# Designing a minibinder for precorrin-2 dehydrogenase

This site on precorrin-2 dehydrogenase from Paenibacillaceae poses a problem of mixed chemistry: acidic and basic side chains lie among aromatic rings and small nonpolar patches. A 67-residue minibinder must fit against them while finding partners for the polar groups it covers. All structures and binding outcomes here are computed, and none is measured in an assay.

Target, possibly one domain of the enzyme: MRSYPMFANLQGKLCVVVGGGHVAERKTASLLDSGARIKLVSPRCTEQFERWASHRDIELIRRRFEPQDVAEAALVLAATDDPETNLQVYRSIGPNQWINVADRPDLCTFTVPAIVERGKLQIAIGTGGRCPGLAKKLKGTVERAIGPEYEEYVDFVGAWRQRMIHLKLPASLKKQLLERLLDDSLLELTRSGKREARNQAAGRLLEAHRSAAQKTDAEEG

Starting binder: MSLLDELYDRFRGYSPEIRREMYRLYRRVMREHFGDGDDDDYDDYGDREAYQRALDDYARRLRRRFR

Folding the sequences together gives this model.
């Protein structure tokens, strides 16, 4: 069965986590980083969960799971140490809700793939669960090719693209300008820490394309 | 009352951006101490001492980041 690859926007979506152990804790941190609203249902939980609750990062329901707890959830994580409780959670969701059940890939309606992250850049690697060791190996390969400097580089490209996309340029020149913004020379300047030279080079690209557009308008007019 | 508890109390009124940075730093520290955790969803973090060392590291980095 081939998965449909997607990056979900969880900002403001209710995610219910059932279970308060260390596995649930790490998964909850990822959901929080995605902007989700978190409800944790567990009779006991780690001290980090207690801090998140005290800080109002999560809502903590300190008791055992009840089926109504998931009624409004977009996503549900069943991550208790009790397989019977995990099955109860699975049986409580509707057909339009997404669930991940710890250690039960047969019950999961979504999975979290191997991820390489560089700030806002995310690269996901999935093998449909067939080759988890290969996915881990390929993650290492990608991490070696796409180094830590990509966090800054992606921010640079995004900021300059934002400036360029609203310019009044012929479509072909605008496309060319945006493609030149991705020139490896700008990546290399980022790797070398030459931030001012990088920004100046981007500015020169923009001005050169503006000048070319003015000349093209004169020749066509 | 741990350093981490004190820091969380200090940042209670801070912007969503600071809270997201706190979550990202937590994730980075836990990954460095325990790996990605993608092979076993029920893996114990070993003993309580290892978990506490990771949280202490998180607290130190958090204080340094927002000092």
């Amino acid at each position: 069965m081939r998965s449909y690859p997607m990056f979900a926007n969880l900002q403001g979506k209710l995610c219910v986590v059932v279970g308060g152990g260390h596995v649930a804790e790490r998964k909850t941190a990822s959901l929080l980083d995605s902007g989700a609203r978190i409800k944790l249902v567990s009779p006991r939980c780690t001290e980090q969960f207690e801090r998140w609750a005290s800080h109002r990062d999560i809502e903590l329901i300190r008791r055992r799971f009840e089926p109504q707890d998931v009624a409004e959830a977009a996503l549900v994580l069943a991550a208790t140490d009790d397989p019977e409780t995990n099955l109860q959670v699975y049986r409580s969701i509707g057909p339009n809700q997404w669930i991940n059940v710890a250690d039960r890939p047969d019950l999961c309606t979504f999975t979290v793939p191997a991820i390489v992250e560089r700030g806002k850049l995310q690269i996901a690697i999935g093998t449909g669960g067939r080759c988890p060791g290969l996915a881990k190996k390929l993650k290492g390969t990608v991490e070696r090719a796409i180094g830590p400097e990509y966090e800054e580089y992606v921010d640079f490209v995004g900021a300059w693209r934002q400036r360029m996309i609203h310019l009044k340029l012929p479509a072909s020149l605008k496309k060319q300008l945006l493609e030149r913004l991705l020139d490896d020379s700008l990546l290399e300047l980022t790797r070398s820490g030459k931030r001012e030279a990088r920004n100046q080079a981007a500015g020169r690209l923009l001005e050169a394309h503006r000048s070319a557009a003015q000349k093209t308008d004169a020749e066509e007019g | 009352m741990s350093l981490l508890d004190e820091l969380y109390d200090r940042f209670r009124g801070y912007s969503p951006e600071i809270r997201r940075e706190m979550y990202r730093l937590y994730r980075r520290v836990m990954r460095e101490h325990f790996g990605d955790g993608d092979d076993d969803d029920y893996d114990d973090y070993g003993d309580r001492e290892a978990y506490q060392r990771a949280l202490d590291d998180y607290a130190r980095r958090l204080r340094r980041r927002f000092r």

Each trial makes changes to the parent sequence, the best binder up to that point.

## Trial 1

In which direction does binding move with Arg31Asp, Gln52Arg, Arg61Glu and Arg63Glu?

Prediction: Sharply downward.

The model cannot place this variant reliably. Binder Arg31, in helix 2, lies near target Arg26 and Glu117, so an aspartate might repel the latter. In helix 4, Gln52 only grazes target Glu47, and the arginines have no lasting partners. Such sparse contacts leave the loss largely unexplained.

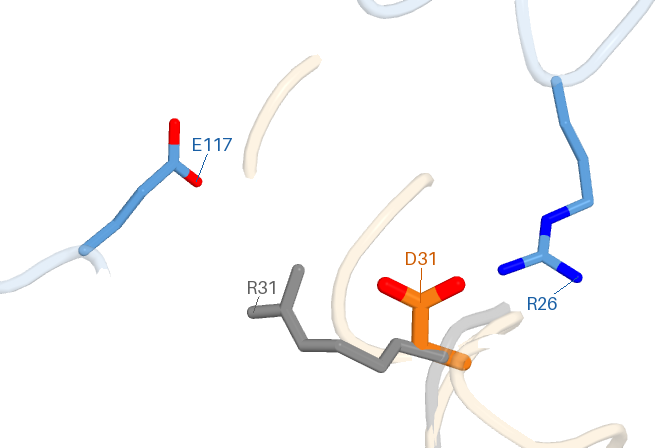
Arg31Asp near target Arg26 and Glu117, overlaid on the earlier pose, with the old side chain gray, the new one orange and target residues blue. Each close-up shows one of several predicted models, with close polar atoms joined by dashes; the text counts only contacts that most of the models share.

## Trial 2

Is the variant with Tyr14Leu, Gly37Asp, Asp38Glu and Arg63Leu worse at binding than the parent sequence?

Prediction: No, it is better.

In the binder's loop, Asp37 rests against target Arg26, which glycine only brushed, and the longer Glu38 reaches target Val112. Added reach and negative charge may suit this basic neighborhood, although binder Arg12 loses hydrogen bonds elsewhere. Positions 14 and 63 stay off the interface. All four changes carry forward.

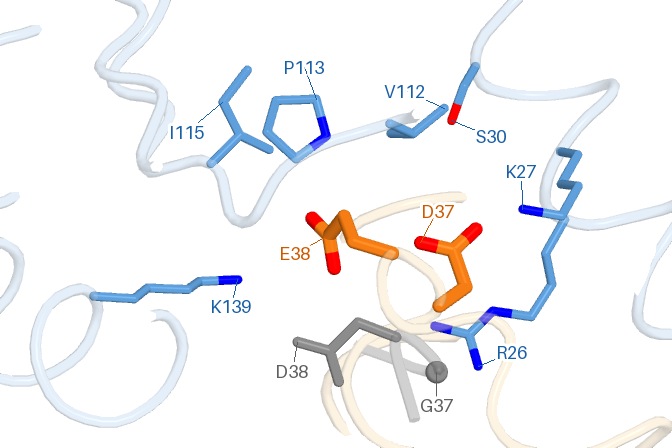
Asp38Glu and Gly37Asp among target Arg26, Lys27, Ser30, Val112 and Lys139.

## Trial 3

Are Arg12Lys, Tyr26Gln and Phe34Met together beneficial, detrimental or neutral?

Prediction: Strongly detrimental.

No dependable complex emerges. In helix 2 of the parent sequence, Tyr26 hydrogen-bonds to target Glu25 and fits against Ala29, Gln48 and Trp52. Glutamine lacks that broad ring, making it the likeliest cause. Binder Arg12 merely leans on target His55, and Phe34 skims target Arg26.

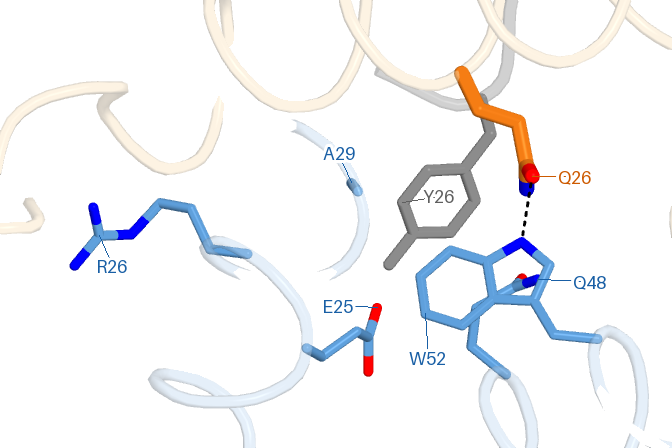
Tyr26Gln with target Glu25, Ala29, Gln48 and Trp52.

## Trial 4

What happens to binding with Arg31Tyr and Asp39Val?

Prediction: It likely stays put.

Tyrosine removes a positive charge near target Lys139, lies against that lysine and hydrogen-bonds to target Glu143. In the binder's loop, Val39 meets target Lys136, where aspartate had no regular partner. These attractive-looking contacts bring no net gain, and neither change is kept.

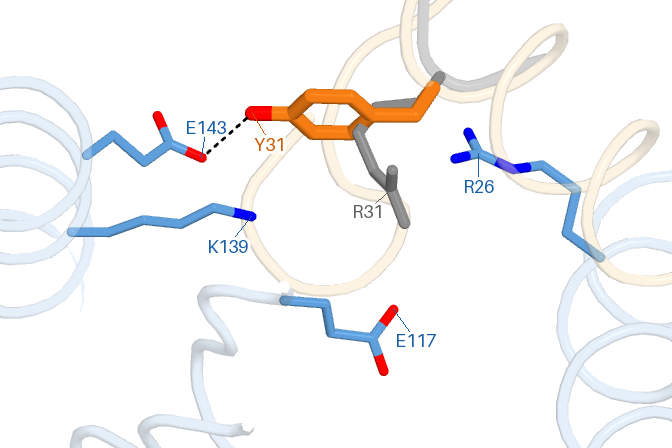
Arg31Tyr near target Glu117, Lys139 and Glu143.

## Trial 5

Does binding drop with Tyr26Met, Asp36Ser, Glu38Asp and Tyr51Phe?

Prediction: Yes, steeply.

The variant's placement is uncertain. Binder positions 26 and 51 both lose the hydroxyl that bonds to target Glu25, which may leave that carboxylate poorly satisfied. The binder's loop also gives up Asp36's salt bridge to target Lys139 and shortens the side chain reaching target Val112.

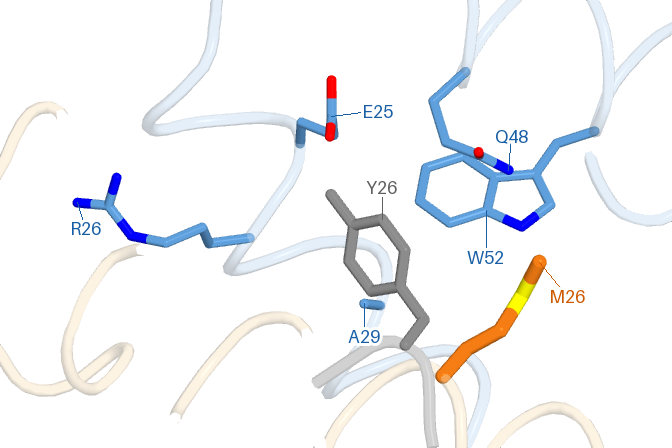
Tyr26Met with target Glu25, Ala29, Gln48 and Trp52.

## Trial 6

If the parent sequence acquires Phe34Glu, Asp36Ile, Asp44Trp and Leu55Arg, which way does binding move?

Prediction: Far downward, most likely.

No reliable binding mode appears. Binder Leu55, in helix 4, sits against target Glu47, and Asp36 pairs with target Lys139, while Phe34 and Asp44 hardly reach the target. Replacing two hydrophobic helix residues with charges could disturb the binder's fold, though no change is tested alone.

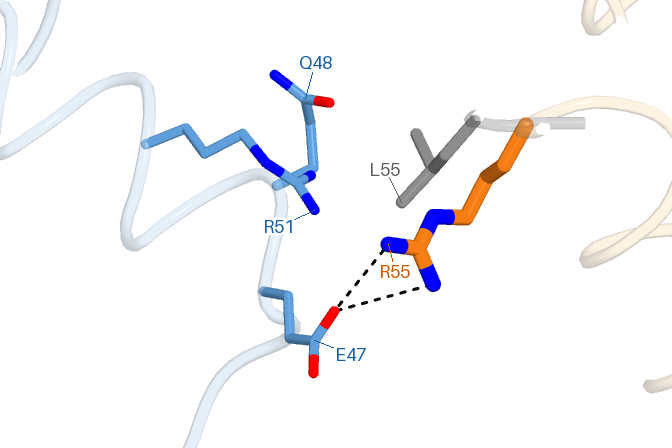
Leu55Arg near target Glu47, Gln48 and Arg51.

## Trial 7

Which direction does binding take with Arg27Ser, Met30Arg, Gly35Ala and Asp44Pro?

Prediction: Steeply downward.

The model finds no trustworthy fit. Binder Arg27, in helix 2, forms salt bridges with target Asp33 and Glu117 and hydrogen-bonds to Ser30, a network serine is too short to span. Binder Met30 and the Gly35 backbone both engage target Arg26, which a new arginine might repel. Proline could also distort helix 3.

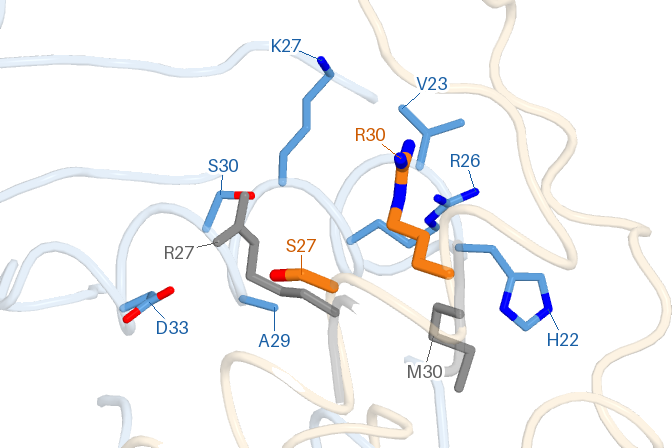
Arg27Ser and Met30Arg overlaid on the earlier pose, near target Arg26, Ser30 and Asp33.

## Trial 8

Do Arg12Val, Asp44Arg and Arg65Glu make binding worse than in the parent sequence?

Prediction: No, they improve it.

In helix 1, the compact Val12 keeps contact with target His55. Nearby, binder Tyr8 trades its hydrogen bond to target Gln48 for bonds to Trp52 and Asp57. Arg44 and Glu65 make no lasting target contact, so the resettled helix may explain the gain. All three changes are kept.

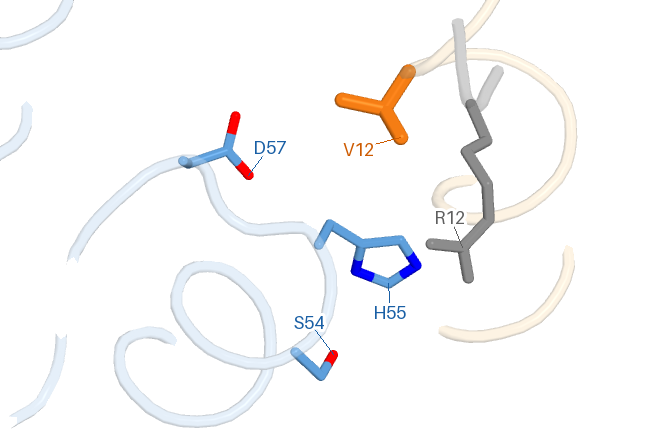
Arg12Val beside target Ser54, His55 and Asp57.

## Trial 9

Which label fits Asp36Met, Tyr42Arg and Tyr45Glu: beneficial, detrimental or neutral?

Prediction: Neutral.

Binder Met36 meets target Arg26, while binder Asp37 takes over the salt bridge to target Lys139. In helix 3, Glu45 replaces tyrosine's hydrogen bond to target Arg26 with a salt bridge. Arg42 leaves target Val23, bonds to Arg26 through backbone and approaches the like-charged Lys136. Gains and losses apparently cancel, and the parent sequence stays.

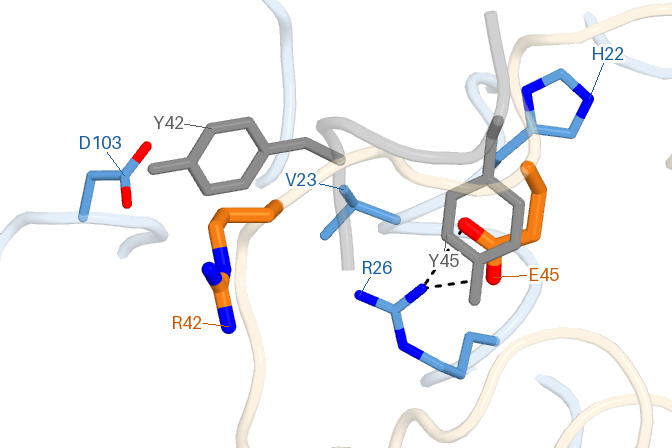
Tyr45Glu and Tyr42Arg near target His22, Val23, Arg26 and Asp103.

## Trial 10

What becomes of binding with Arg19Phe and Gly35Val?

Prediction: It likely falls a long way.

In helix 2, Phe19 touches target His55 but cannot replace arginine's salt bridge to Asp57. Binder Val35 meets target Lys136, and glycine's backbone bond to target Arg26 disappears, perhaps because the loop needs flexibility. The whole binder shifts, and its Tyr8 lets go of target Trp52 and Asp57.

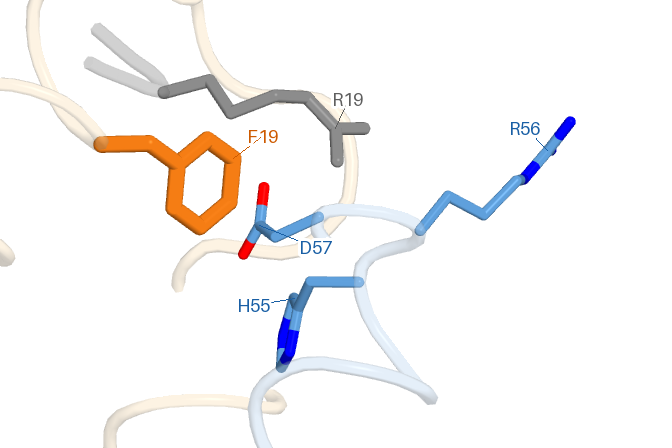
Arg19Phe beside target His55, Arg56 and Asp57.

## Trial 11

Does binding drop with Asp9Glu and Gly46Arg?

Prediction: No, it climbs.

In helix 1, Glu9 lies against target His55 in place of aspartate's hydrogen bond, and binder Gln52 gains a hydrogen bond to target Glu47. Arg46, in helix 3, has no regular target partner. Both new residues favor helices more than those they replace, so a steadier fold may contribute. Both carry forward.

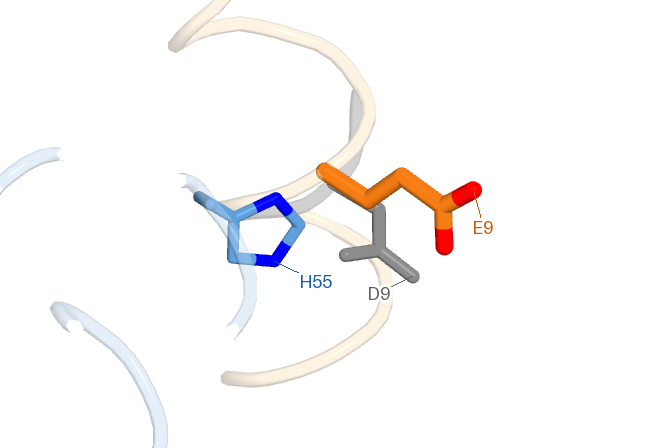
Asp9Glu beside target His55.

## Trial 12

Suppose the parent sequence gains Glu9Asp, Glu38Asp, Gln52Arg and Arg67Gly: where does binding go?

Prediction: Probably nowhere.

Binder Asp9 regains its hydrogen bond to target His55. The shorter Asp38 loses glutamate's hold on target Ala114 and Lys139, while binder Arg52 forms a salt bridge with target Glu47, possibly compensating. The terminal position 67 stays clear of the target. Nothing is retained.

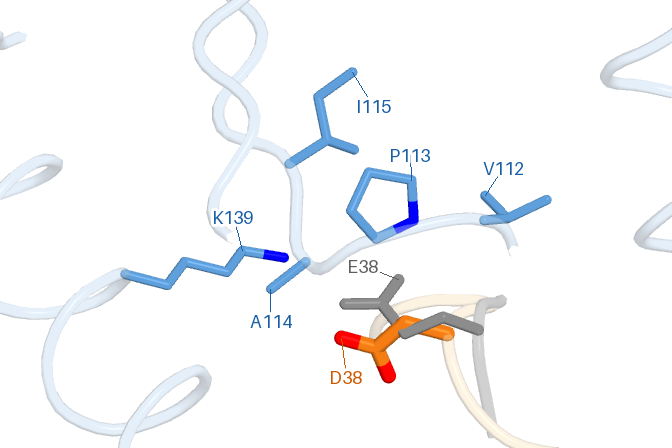
Glu38Asp near target Pro113, Ala114 and Lys139.

## Trial 13

Which way do Leu4Ile, Glu9Asp, Phe34Lys and Asp39Ala move binding?

Prediction: Sharply downward.

Binder Ile4 preserves contact with target Arg51, Asp9 bonds to target His55, and Ala39 remains peripheral. Lys34, however, brings positive charge against target Arg26, and binder Met30 loses contact there. Repulsion is a plausible cause, though binder Tyr8 also loses its bond to target Trp52.

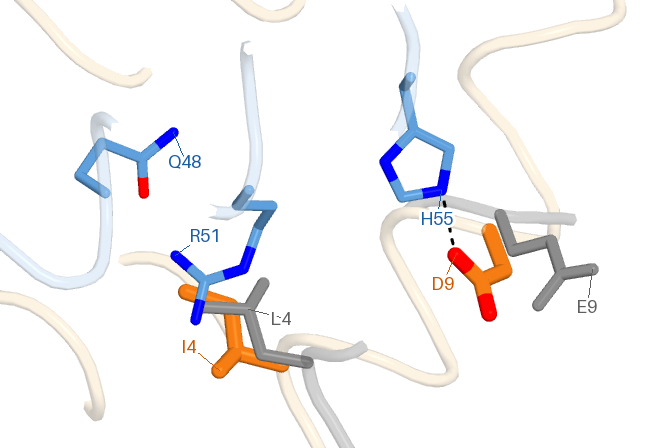
Leu4Ile and Glu9Asp with target Gln48, Arg51 and His55.

## Trial 14

Is the variant with Tyr23Glu, Arg27His, Asp36Ala and Tyr45Asp worse than the parent sequence?

Prediction: Yes, far worse.

Its position cannot be modelled with confidence. Binder Tyr23, in helix 2, covers target Leu32 and Asp33 and hydrogen-bonds to Asp57, so glutamate would probably face repulsion. His27 lacks arginine's reach and dependable charge. Binder Asp36's pairing with target Lys139 and Tyr45's ring against target His22 and Val23 also go.

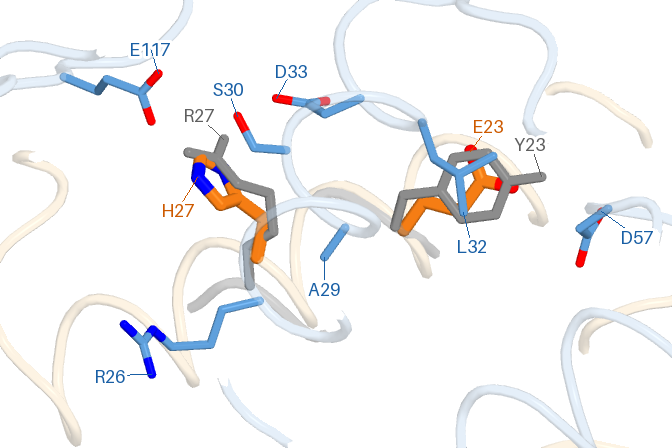
Arg27His and Tyr23Glu near target Ser30, Leu32, Asp33, Asp57 and Glu117.

## Trial 15

Is the pair Glu9Phe and Arg19Asp beneficial, detrimental or neutral?

Prediction: Highly detrimental.

No convincing arrangement is found. Binder Arg19 bonds to the backbone of target His55 and pairs with Asp57, whereas aspartate would set acid against acid. This fits the earlier loss with phenylalanine there, although the new ring at binder position 9, beside target His55, may contribute.

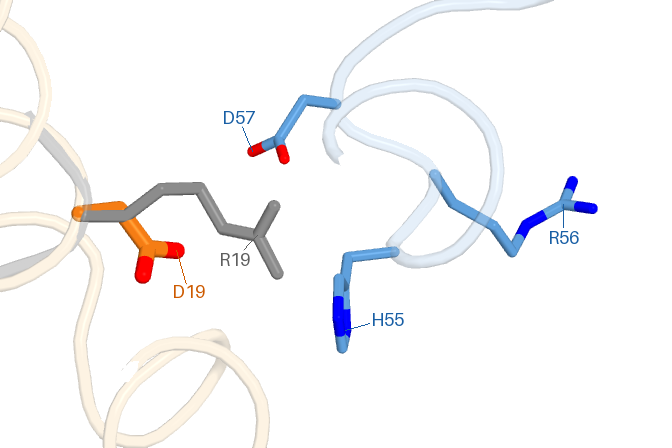
Arg19Asp overlaid on the earlier pose, near target His55, Arg56 and Asp57.

## Trial 16

How does binding respond to Asp39Glu and Tyr51Glu?

Prediction: It likely falls steeply.

In helix 4, binder Tyr51 lies against target His22 and hydrogen-bonds to Glu25 and the Gln48 backbone. Glutamate loses these contacts and probably repels Glu25, while binder Tyr45 comes away from target His22 and Val23. The loop's Glu39 only brushes target Pro132.

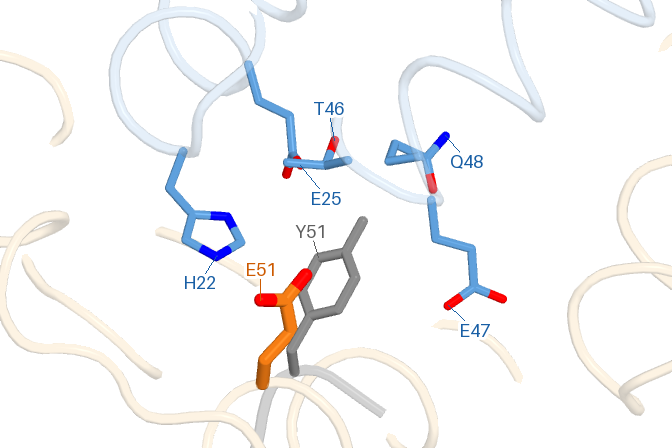
Tyr51Glu among target His22, Glu25, Glu47 and Gln48.

## What this target asks of a binder

The best design combines the changes from trials 2, 8 and 11 and is predicted to bind far better than the start, with a confidently modelled interface.

Final binder: MSLLDELYERFVGLSPEIRREMYRLYRRVMREHFGDDEDDDYDRYRDREAYQRALDDYARRLLREFR

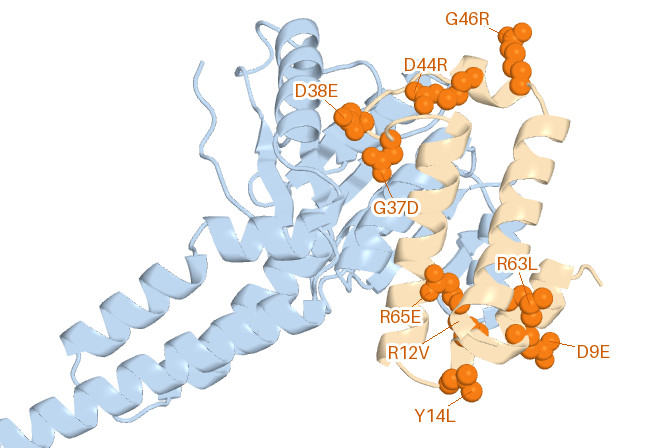
The final complex, with the target pale blue, the binder pale orange and side chains that differ from the start as orange spheres.

Because changes always come in groups, each position's role is inferred. The predictions favor tyrosines at binder positions 8, 23, 26 and 51, whose rings cover surface while their hydroxyls serve target Asp57 and Glu25. They favor arginines at binder positions 19 and 27, facing target Asp57, Asp33 and Glu117. Valine at 12 and glutamate at 9 suit the surface around target His55.

Opposite target Arg26, Lys27 and Lys139, the predictions favor an acidic binder loop beginning with Gly35, though its acids can trade partners. Binder positions 31, 42 and 45 tolerate some substitutions. They disfavor acids facing the target's carboxylates, positive charge at binder positions 30 and 34 beside target Arg26, and larger residues in place of Gly35.